# Nanobody design against a YCII-related domain

The target is a YCII-related domain-containing protein from Hyphomicrobiales. Its site spans a largely hydrophobic strand surface, neighbouring loops and a helix near the C-terminus. Nothing here is measured: every structure and outcome is a prediction.

Target sequence: MITYFVVQSFTLGSRGAFIADDPVPATGAEHARRLAEKLAANKAGVIAFSRSGDQATGEFEDATVLFISGDLPTEVEEAIAA

Starting nanobody: EVQLVESGGGLVQPGGSLRLSCAASGRTLILGTMGWFRQAPGQEREFVALINLILGTTDYSDSAKGRFTISRDNAKNTVYLQMNSLKPEDTGVYFCAADNAFRSGFDYWGQGTQVTVSS

Co-folded model of the target and the binder:
């Protein structure tokens, strides 16, 4: 079992469509939150999350949301809704 | 909407090589894992290789280890399967698959590309 932490940010393109930036791995939940807060100042939206799974099989559980700021694409909002 | 498009399949002699490509469309699409599966006639679909697009880690089936390499293009949302030392038993339809970064389960599948290893 391995848990990894990610910060995903989004930039608005010239026509207002979201563009996903490259995801940034983090070392833990607190690091992910701090990085996301930093990015939020300059990004349209930011989400920090973790995933836990089996690296040997590549099977990972649904993401656990750690932090959200700003606006996210609709498909992302739908994917994280419970 | 997510579309996966495979290419690079074909006919090759035993011992030969092929490079498969899988391009995913979508600027807002966030993929977590991409991988390759294959299916020979009369067989269940089997895992070949995967890559975690966030960690960069890879995993291979026993039959693929040492011969196949999965990699990712810096242009992102494109993965490759380099297949070397191909054997007739590698013959089958190779499918690209992906999940999104937030939900488990390979929900996105390509149409498949035929690989035939025969003299």
């Amino acid at each position: 079992m391995i848990t990894y932490f990610v910060v995903q940010s989004f930039t608005l393109g010239s026509r207002g469509a979201f563009i996903a930036d490259d995801p940034v791995p983090a070392t833990g939940a607190e690091h992910a939150r701090r990085l996301a807060e930093k990015l939020a100042a300059n990004k349209a939206g930011v989400i920090a999350f973790s995933r836990s799974g089996d690296q040997a099989t590549g099977e990972f559980e649904d993401a656990t949301v750690l932090f959200i700021s700003g606006d996210l694409p609709t498909e992302v909002e739908e994917a994280i809704a419970a | 909407e997510v579309q996966l498009v495979e290419s690079g399949g074909g006919l090759v002699q035993p011992g030969g090589s092929l490079r498969l490509s899988c391009a995913a469309s979508g600027r807002t699409l966030i993929l977590g894992t991409m991988g390759w599966f294959r299916q020979a006639p009369g067989q269940e679909r089997e895992f070949v290789a995967l890559i975690n697009l966030i960690l960069g880690t890879t995993d291979y089936s026993d039959s693929a280890k040492g011969r196949f390499t999965i990699s990712r293009d810096n242009a992102k949302n494109t993965v490759y399967l380099q297949m070397n030392s191909l054997k007739p038993e590698d013959t089958g339809v190779y499918f690209c698959a992906a999940d999104n970064a937030f939900r488990s389960g390979f929900d996105y599948w390509g149409q498949g590309t035929q690989v035939t290893v025969s003299s």

Numbering is sequential along each chain, with no antibody scheme. Numbered positions belong to the binder, while names such as R51 belong to the target. The starting design is the first running best.

## Candidate 1

Introduce T to D at position 28 and I to T at position 30, and predicted binding stays about the same. These CDR1 positions give up packing on F18, P73, Q8 and F10, while CDR2 gains contacts with F60 and T57, perhaps compensating. The starting design stays.

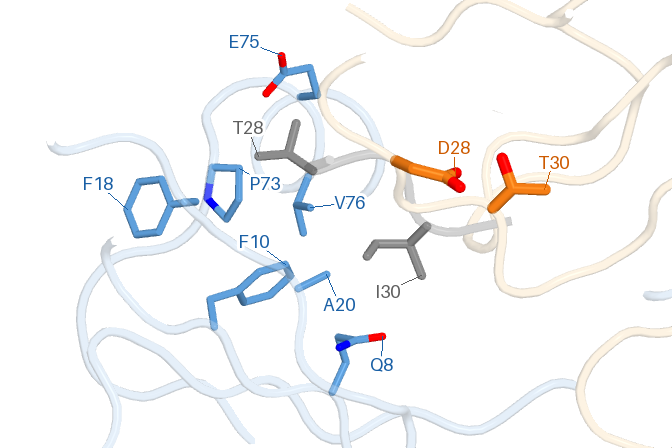
Edits at positions 28 and 30 near Q8, F10 and P73, with old side chains gray, new ones orange and target residues blue. Here and below, any dashes link polar atoms that lie close in one sampled model; a bond that most other predictions lack is treated as absent in the text.

## Candidate 2

The predicted change for N to Y at position 52, A to W at position 101 and F to S at position 102 is a large decrease in binding. No reliable pose emerges. Serine probably cannot replace a ring packed among I47, F49, V76 and I80, though either bulky edit could also interfere.

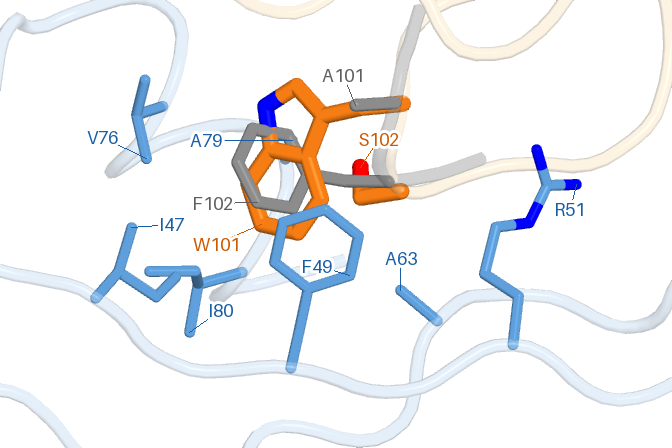
F to S at position 102 and A to W at position 101, beside I47, F49 and R51.

## Candidate 3

If the binder takes on T to D at position 57, N to H at position 100 and R to I at position 103, its engagement will likely be enhanced. Aspartate adds a hydrogen bond to Q55, histidine loses one to R51, and isoleucine keeps the packing on A79. Position 30 also reaches F49 and V76. The contributions cannot be separated, and all three edits enter the running best.

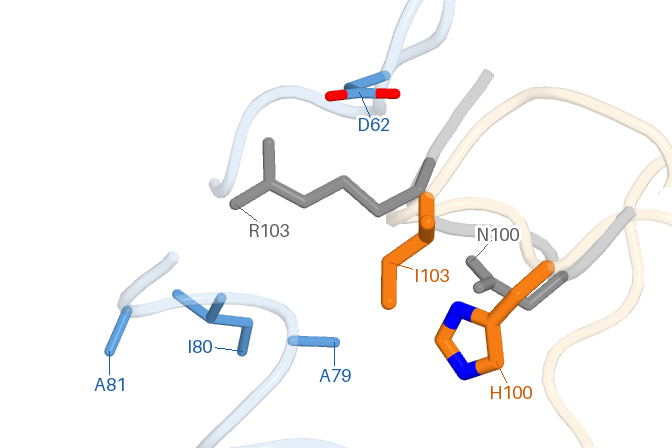
R to I at position 103 and N to H at position 100, near D62 and A79.

## Candidate 4

For the variant with G to Q at position 32, L to M at position 55 and A to Y at position 101, predicted affinity declines sharply. The binder cannot be placed confidently. Glycine and alanine lie near R51, so the larger replacements may crowd that area.

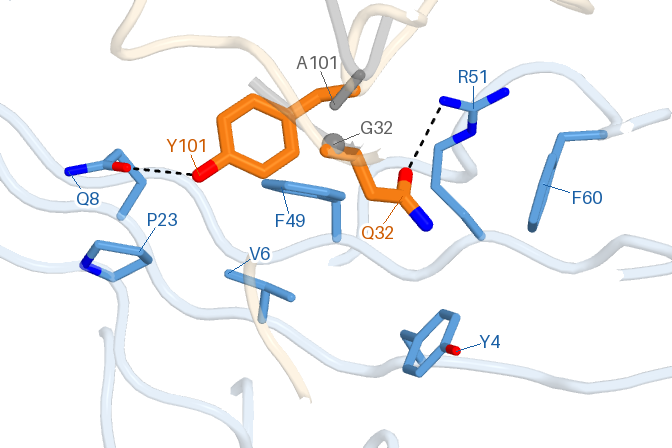
A to Y at position 101 and G to Q at position 32, around F49 and R51.

## Candidate 5

Introduce L to N at position 29, L to E at position 55 and D to N at position 57, and predicted binding falls steeply. The pose is uncertain. One plausible cost is putting a charge where leucine packs against Y4.

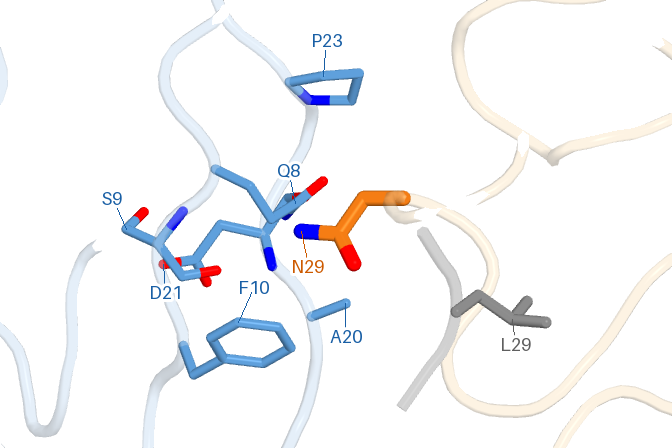
L to N at position 29, overlaid on the earlier design's pose, near F10 and A20.

## Candidate 6

With I to L at position 54 and F to Y at position 106, the predicted change is a decrease in binding. Leucine adds F49 to its contacts and tyrosine grazes T57 and G58. Meanwhile, position 101 loses its packing on F49 and position 57 on Q55, which may outweigh the gains.

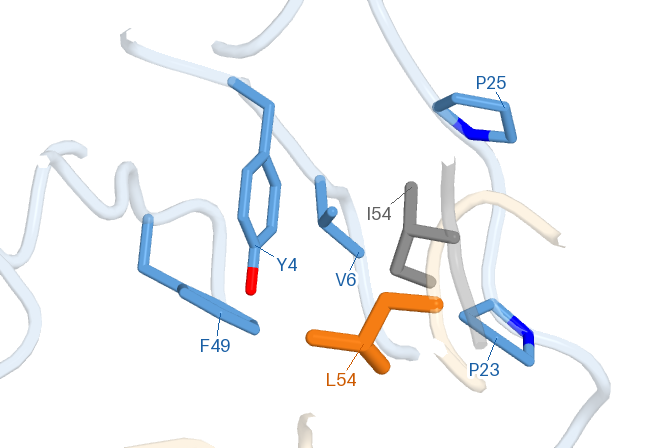
I to L at position 54, among Y4, V6, P23 and F49.

## Candidate 7

If the binder takes on A to M at position 101 and I to R at position 103, its engagement will likely be impaired. Methionine reaches P23 and arginine forms a salt bridge with D62. However, CDR1 loses its backbone bond to A20 and packing on Q8 and F49, a possible source of the decline.

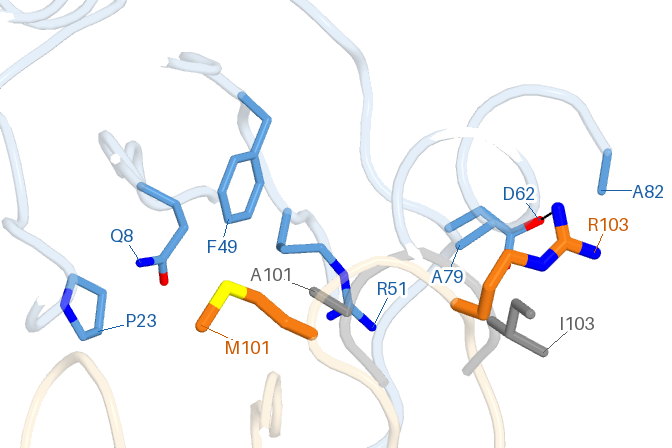
A to M at position 101 and I to R at position 103, with F49, R51 and D62.

## Candidate 8

For the variant with I to A at position 30, F to T at position 102 and I to Y at position 103, predicted affinity drops heavily. No dependable pose is found. Two large hydrophobic side chains shrink together, probably leaving the surface around F49 poorly covered.

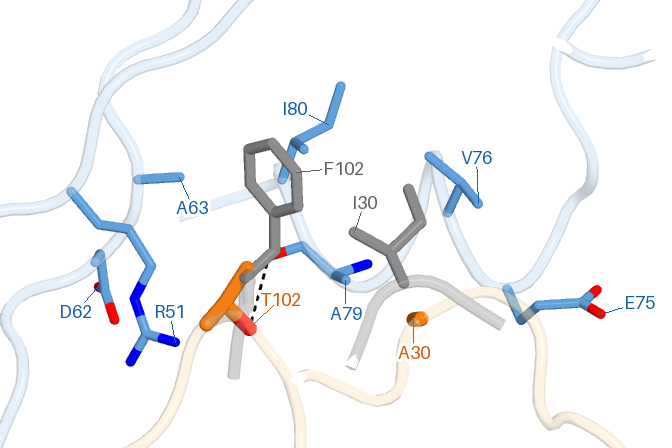
F to T at position 102 and I to A at position 30, near A63, V76 and I80.

## Candidate 9

Introduce R to S at position 27, T to D at position 28 and F to V at position 102, and the prediction is much weaker binding. Aspartate replaces a hydrogen bond to E75 with a nearby like charge. Valine touches A63 and A79 but misses I47, F49 and I80, suggesting that it is too short despite being hydrophobic.

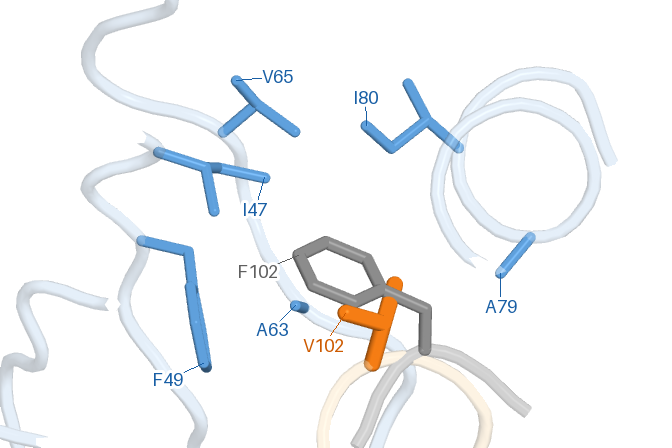
F to V at position 102, facing I47, F49, A63 and A79.

## Candidate 10

The predicted change for L to F at position 29, L to I at position 55 and D to N at position 99 is a decrease in binding. Phenylalanine packs on F10 and A20, isoleucine stays on Y4, and the pose shifts so that position 27 pairs with E75. Neutral asparagine bonds to the G58 backbone but forfeits the R51 salt bridge, a likely cost.

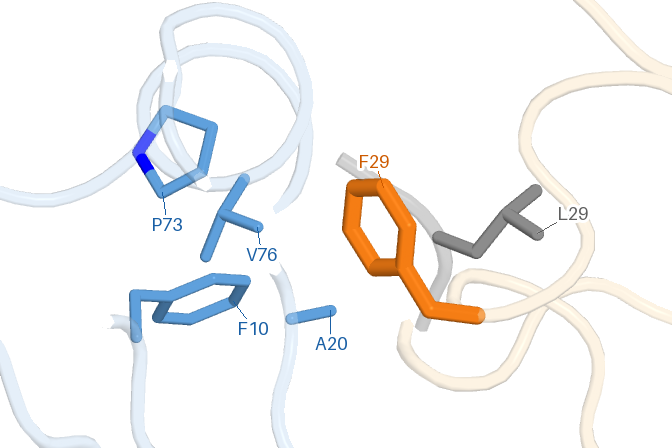
L to F at position 29, beside F10 and A20.

## Candidate 11

If the binder takes on T to N at position 33, L to I at position 55 and D to S at position 57, its engagement will likely weaken. Asparagine packs on F60, isoleucine keeps Y4 and serine bonds to Q55, while position 27 loses its bond to A20. These contacts do not clearly explain the decline.

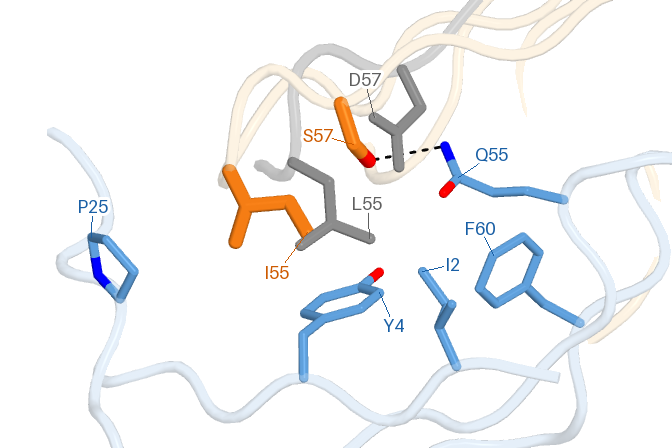
L to I at position 55 and D to S at position 57, near Y4 and Q55.

## Candidate 12

For the variant with L to Y at position 29, L to I at position 55 and A to M at position 101, predicted affinity improves. Where leucine only brushes A20, tyrosine packs on F10, A20 and V76 and hydrogen-bonds to E75, so both ring and hydroxyl find partners. Isoleucine keeps Y4 and methionine keeps F49. The pose shifts, and position 27 forms a salt bridge with E75 as in candidate 10, but here the aspartate at position 99 is retained. This becomes the running best.

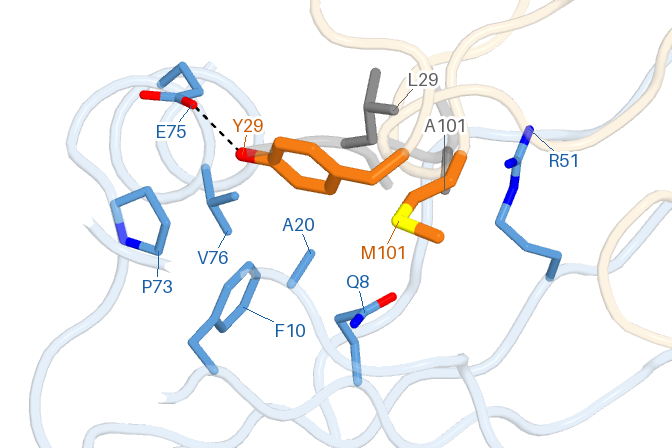
A to M at position 101 and L to Y at position 29, with F10, R51 and E75.

## Candidate 13

Introduce I to T at position 54, D to E at position 57 and D to I at position 99, and predicted binding declines markedly. Threonine still contacts V6 and P23, and glutamate makes a backbone-mediated bond with Q55. Isoleucine packs on G58 but cannot pair with the charge of R51, probably the main loss.

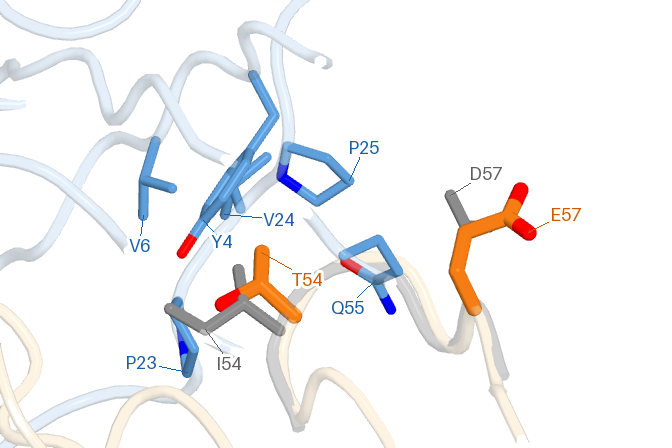
I to T at position 54 and D to E at position 57, near V6, P23 and Q55.

## Candidate 14

With T to I at position 33 and I to R at position 103, the predicted change is an increase in binding. Isoleucine turns a glancing contact with F60 into hydrophobic packing. Arginine keeps A79 and adds a backbone-mediated bond with R51. It also appears in candidate 7, so its value may depend on its neighbours. Both edits join the running best.

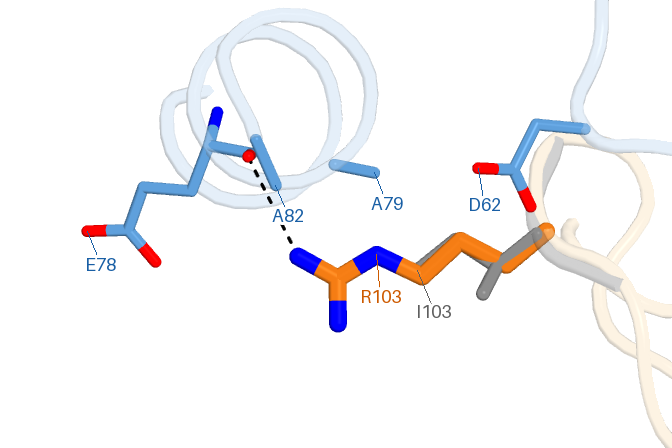
I to R at position 103, near D62, E78, A79 and A82.

## Candidate 15

If the binder takes on Y to L at position 29, I to T at position 33 and D to T at position 57, its engagement will likely be severely impaired. These reversions leave positions 29 and 33 without stable contacts, and position 27 loses its E75 salt bridge. Threonine 57 packs on Q55, apparently too little to offset the loosening of CDR1.

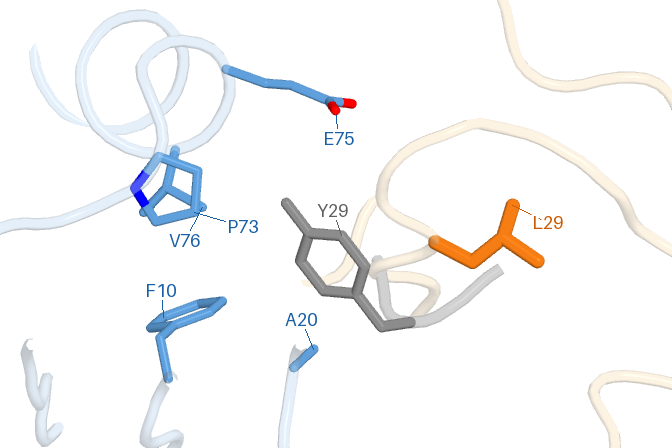
Y to L at position 29, beside F10, A20 and E75.

## Candidate 16

For the variant with I to L at position 54, F to L at position 102 and F to Y at position 106, predicted affinity improves. Position 54 gains F49, and the tyrosine adds a hydrogen bond to the G58 backbone. Unlike valine, leucine at position 102 still reaches I47 and F49, though it gives up V76 and I80. The edits at 54 and 106 are those of candidate 6, so context seems to matter. All three enter the running best.

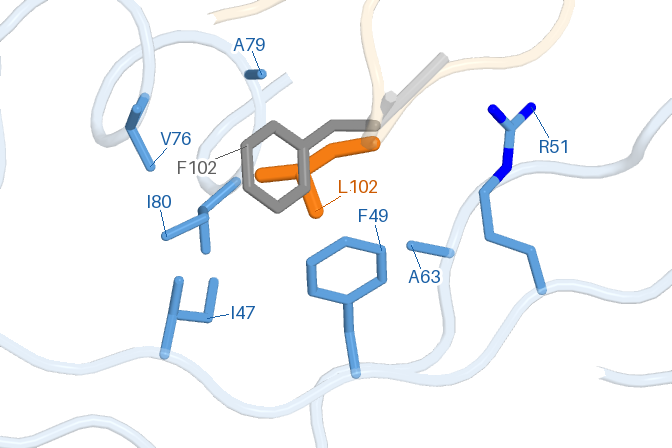
F to L at position 102, among I47, F49, A63 and A79.

## Candidate 17

Introduce L to S at position 53 and D to F at position 99, and predicted binding falls substantially. Position 53 only grazes P23 either way. Phenylalanine abandons the R51 salt bridge, and position 103 loses its own with D62, suggesting a wider disturbance of CDR3.

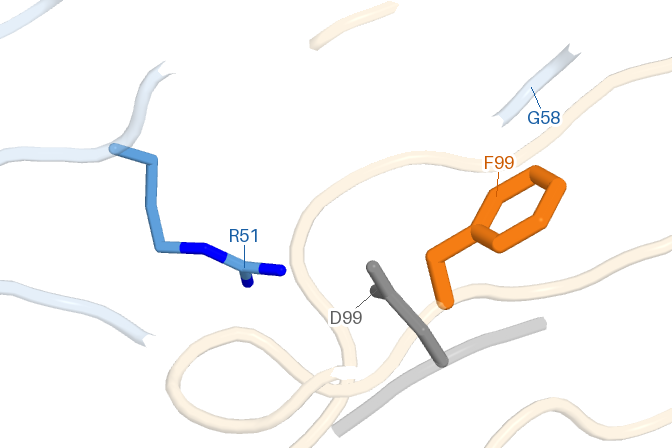
D to F at position 99, near R51 and G58.

## Candidate 18

The predicted change for D to E at position 99 and M to P at position 101 is a large decrease in binding. Glutamate keeps the R51 salt bridge, so that pairing alone is not enough. Proline loses the packing on F49 and may constrain the loop, although the longer acid could also contribute.

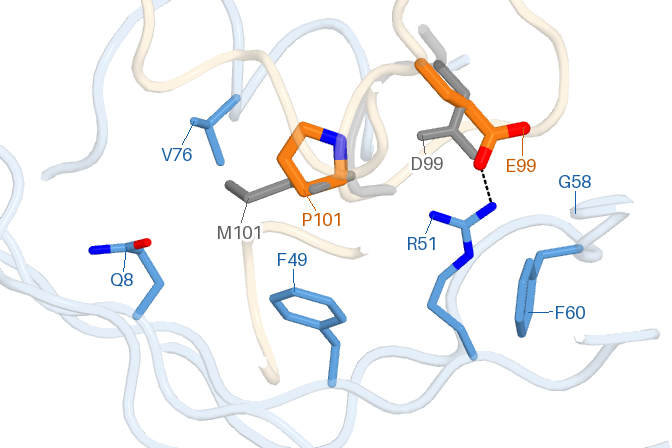
M to P at position 101 and D to E at position 99, around F49 and R51.

## The resulting design

Candidate 16 is the overall best, combining the edits of candidates 3, 12, 14 and 16, with position 103 back at arginine. It has a confidently modelled interface and is predicted to bind far better than the start.

Final sequence: EVQLVESGGGLVQPGGSLRLSCAASGRTYILGIMGWFRQAPGQEREFVALINLLIGDTDYSDSAKGRFTISRDNAKNTVYLQMNSLKPEDTGVYFCAADHMLRSGYDYWGQGTQVTVSS

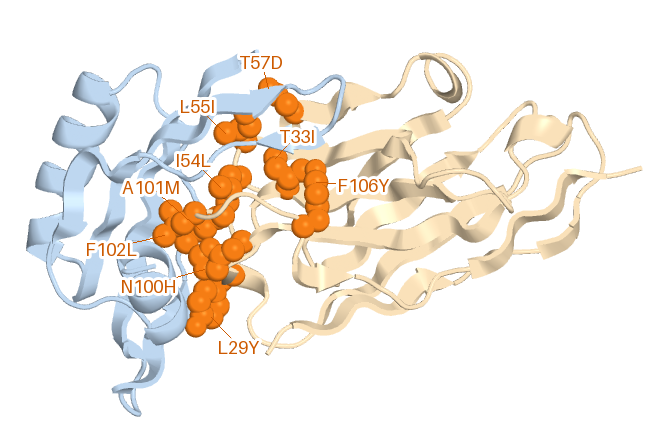
The whole final complex, with the target pale blue, the binder pale orange and side chains that differ from the start as orange spheres.

## What the target wants

Because the edits come in groups, single-position preferences are inferences. In CDR3, the predictions favor aspartate at position 99 opposite R51, and leucine or phenylalanine at 102 against I47 and F49. Methionine at 101 covers F49, arginine at 103 pairs with D62, serine at 104 also bonds to D62, and tyrosine at 106 reaches the G58 backbone.

In CDR1, they favor tyrosine at position 29 between F10 and E75, arginine at 27 opposite E75, and isoleucine at 33 on F60. In CDR2, aliphatic side chains at 54 and 55 suit the surface formed by Y4, V6 and P23.

The predictions disfavor replacing aspartate 99, placing serine, threonine or valine at 102, and placing a large aromatic or proline at 101. They also caution against discarding an edit after one attempt, since several in the final design first appear in weaker combinations.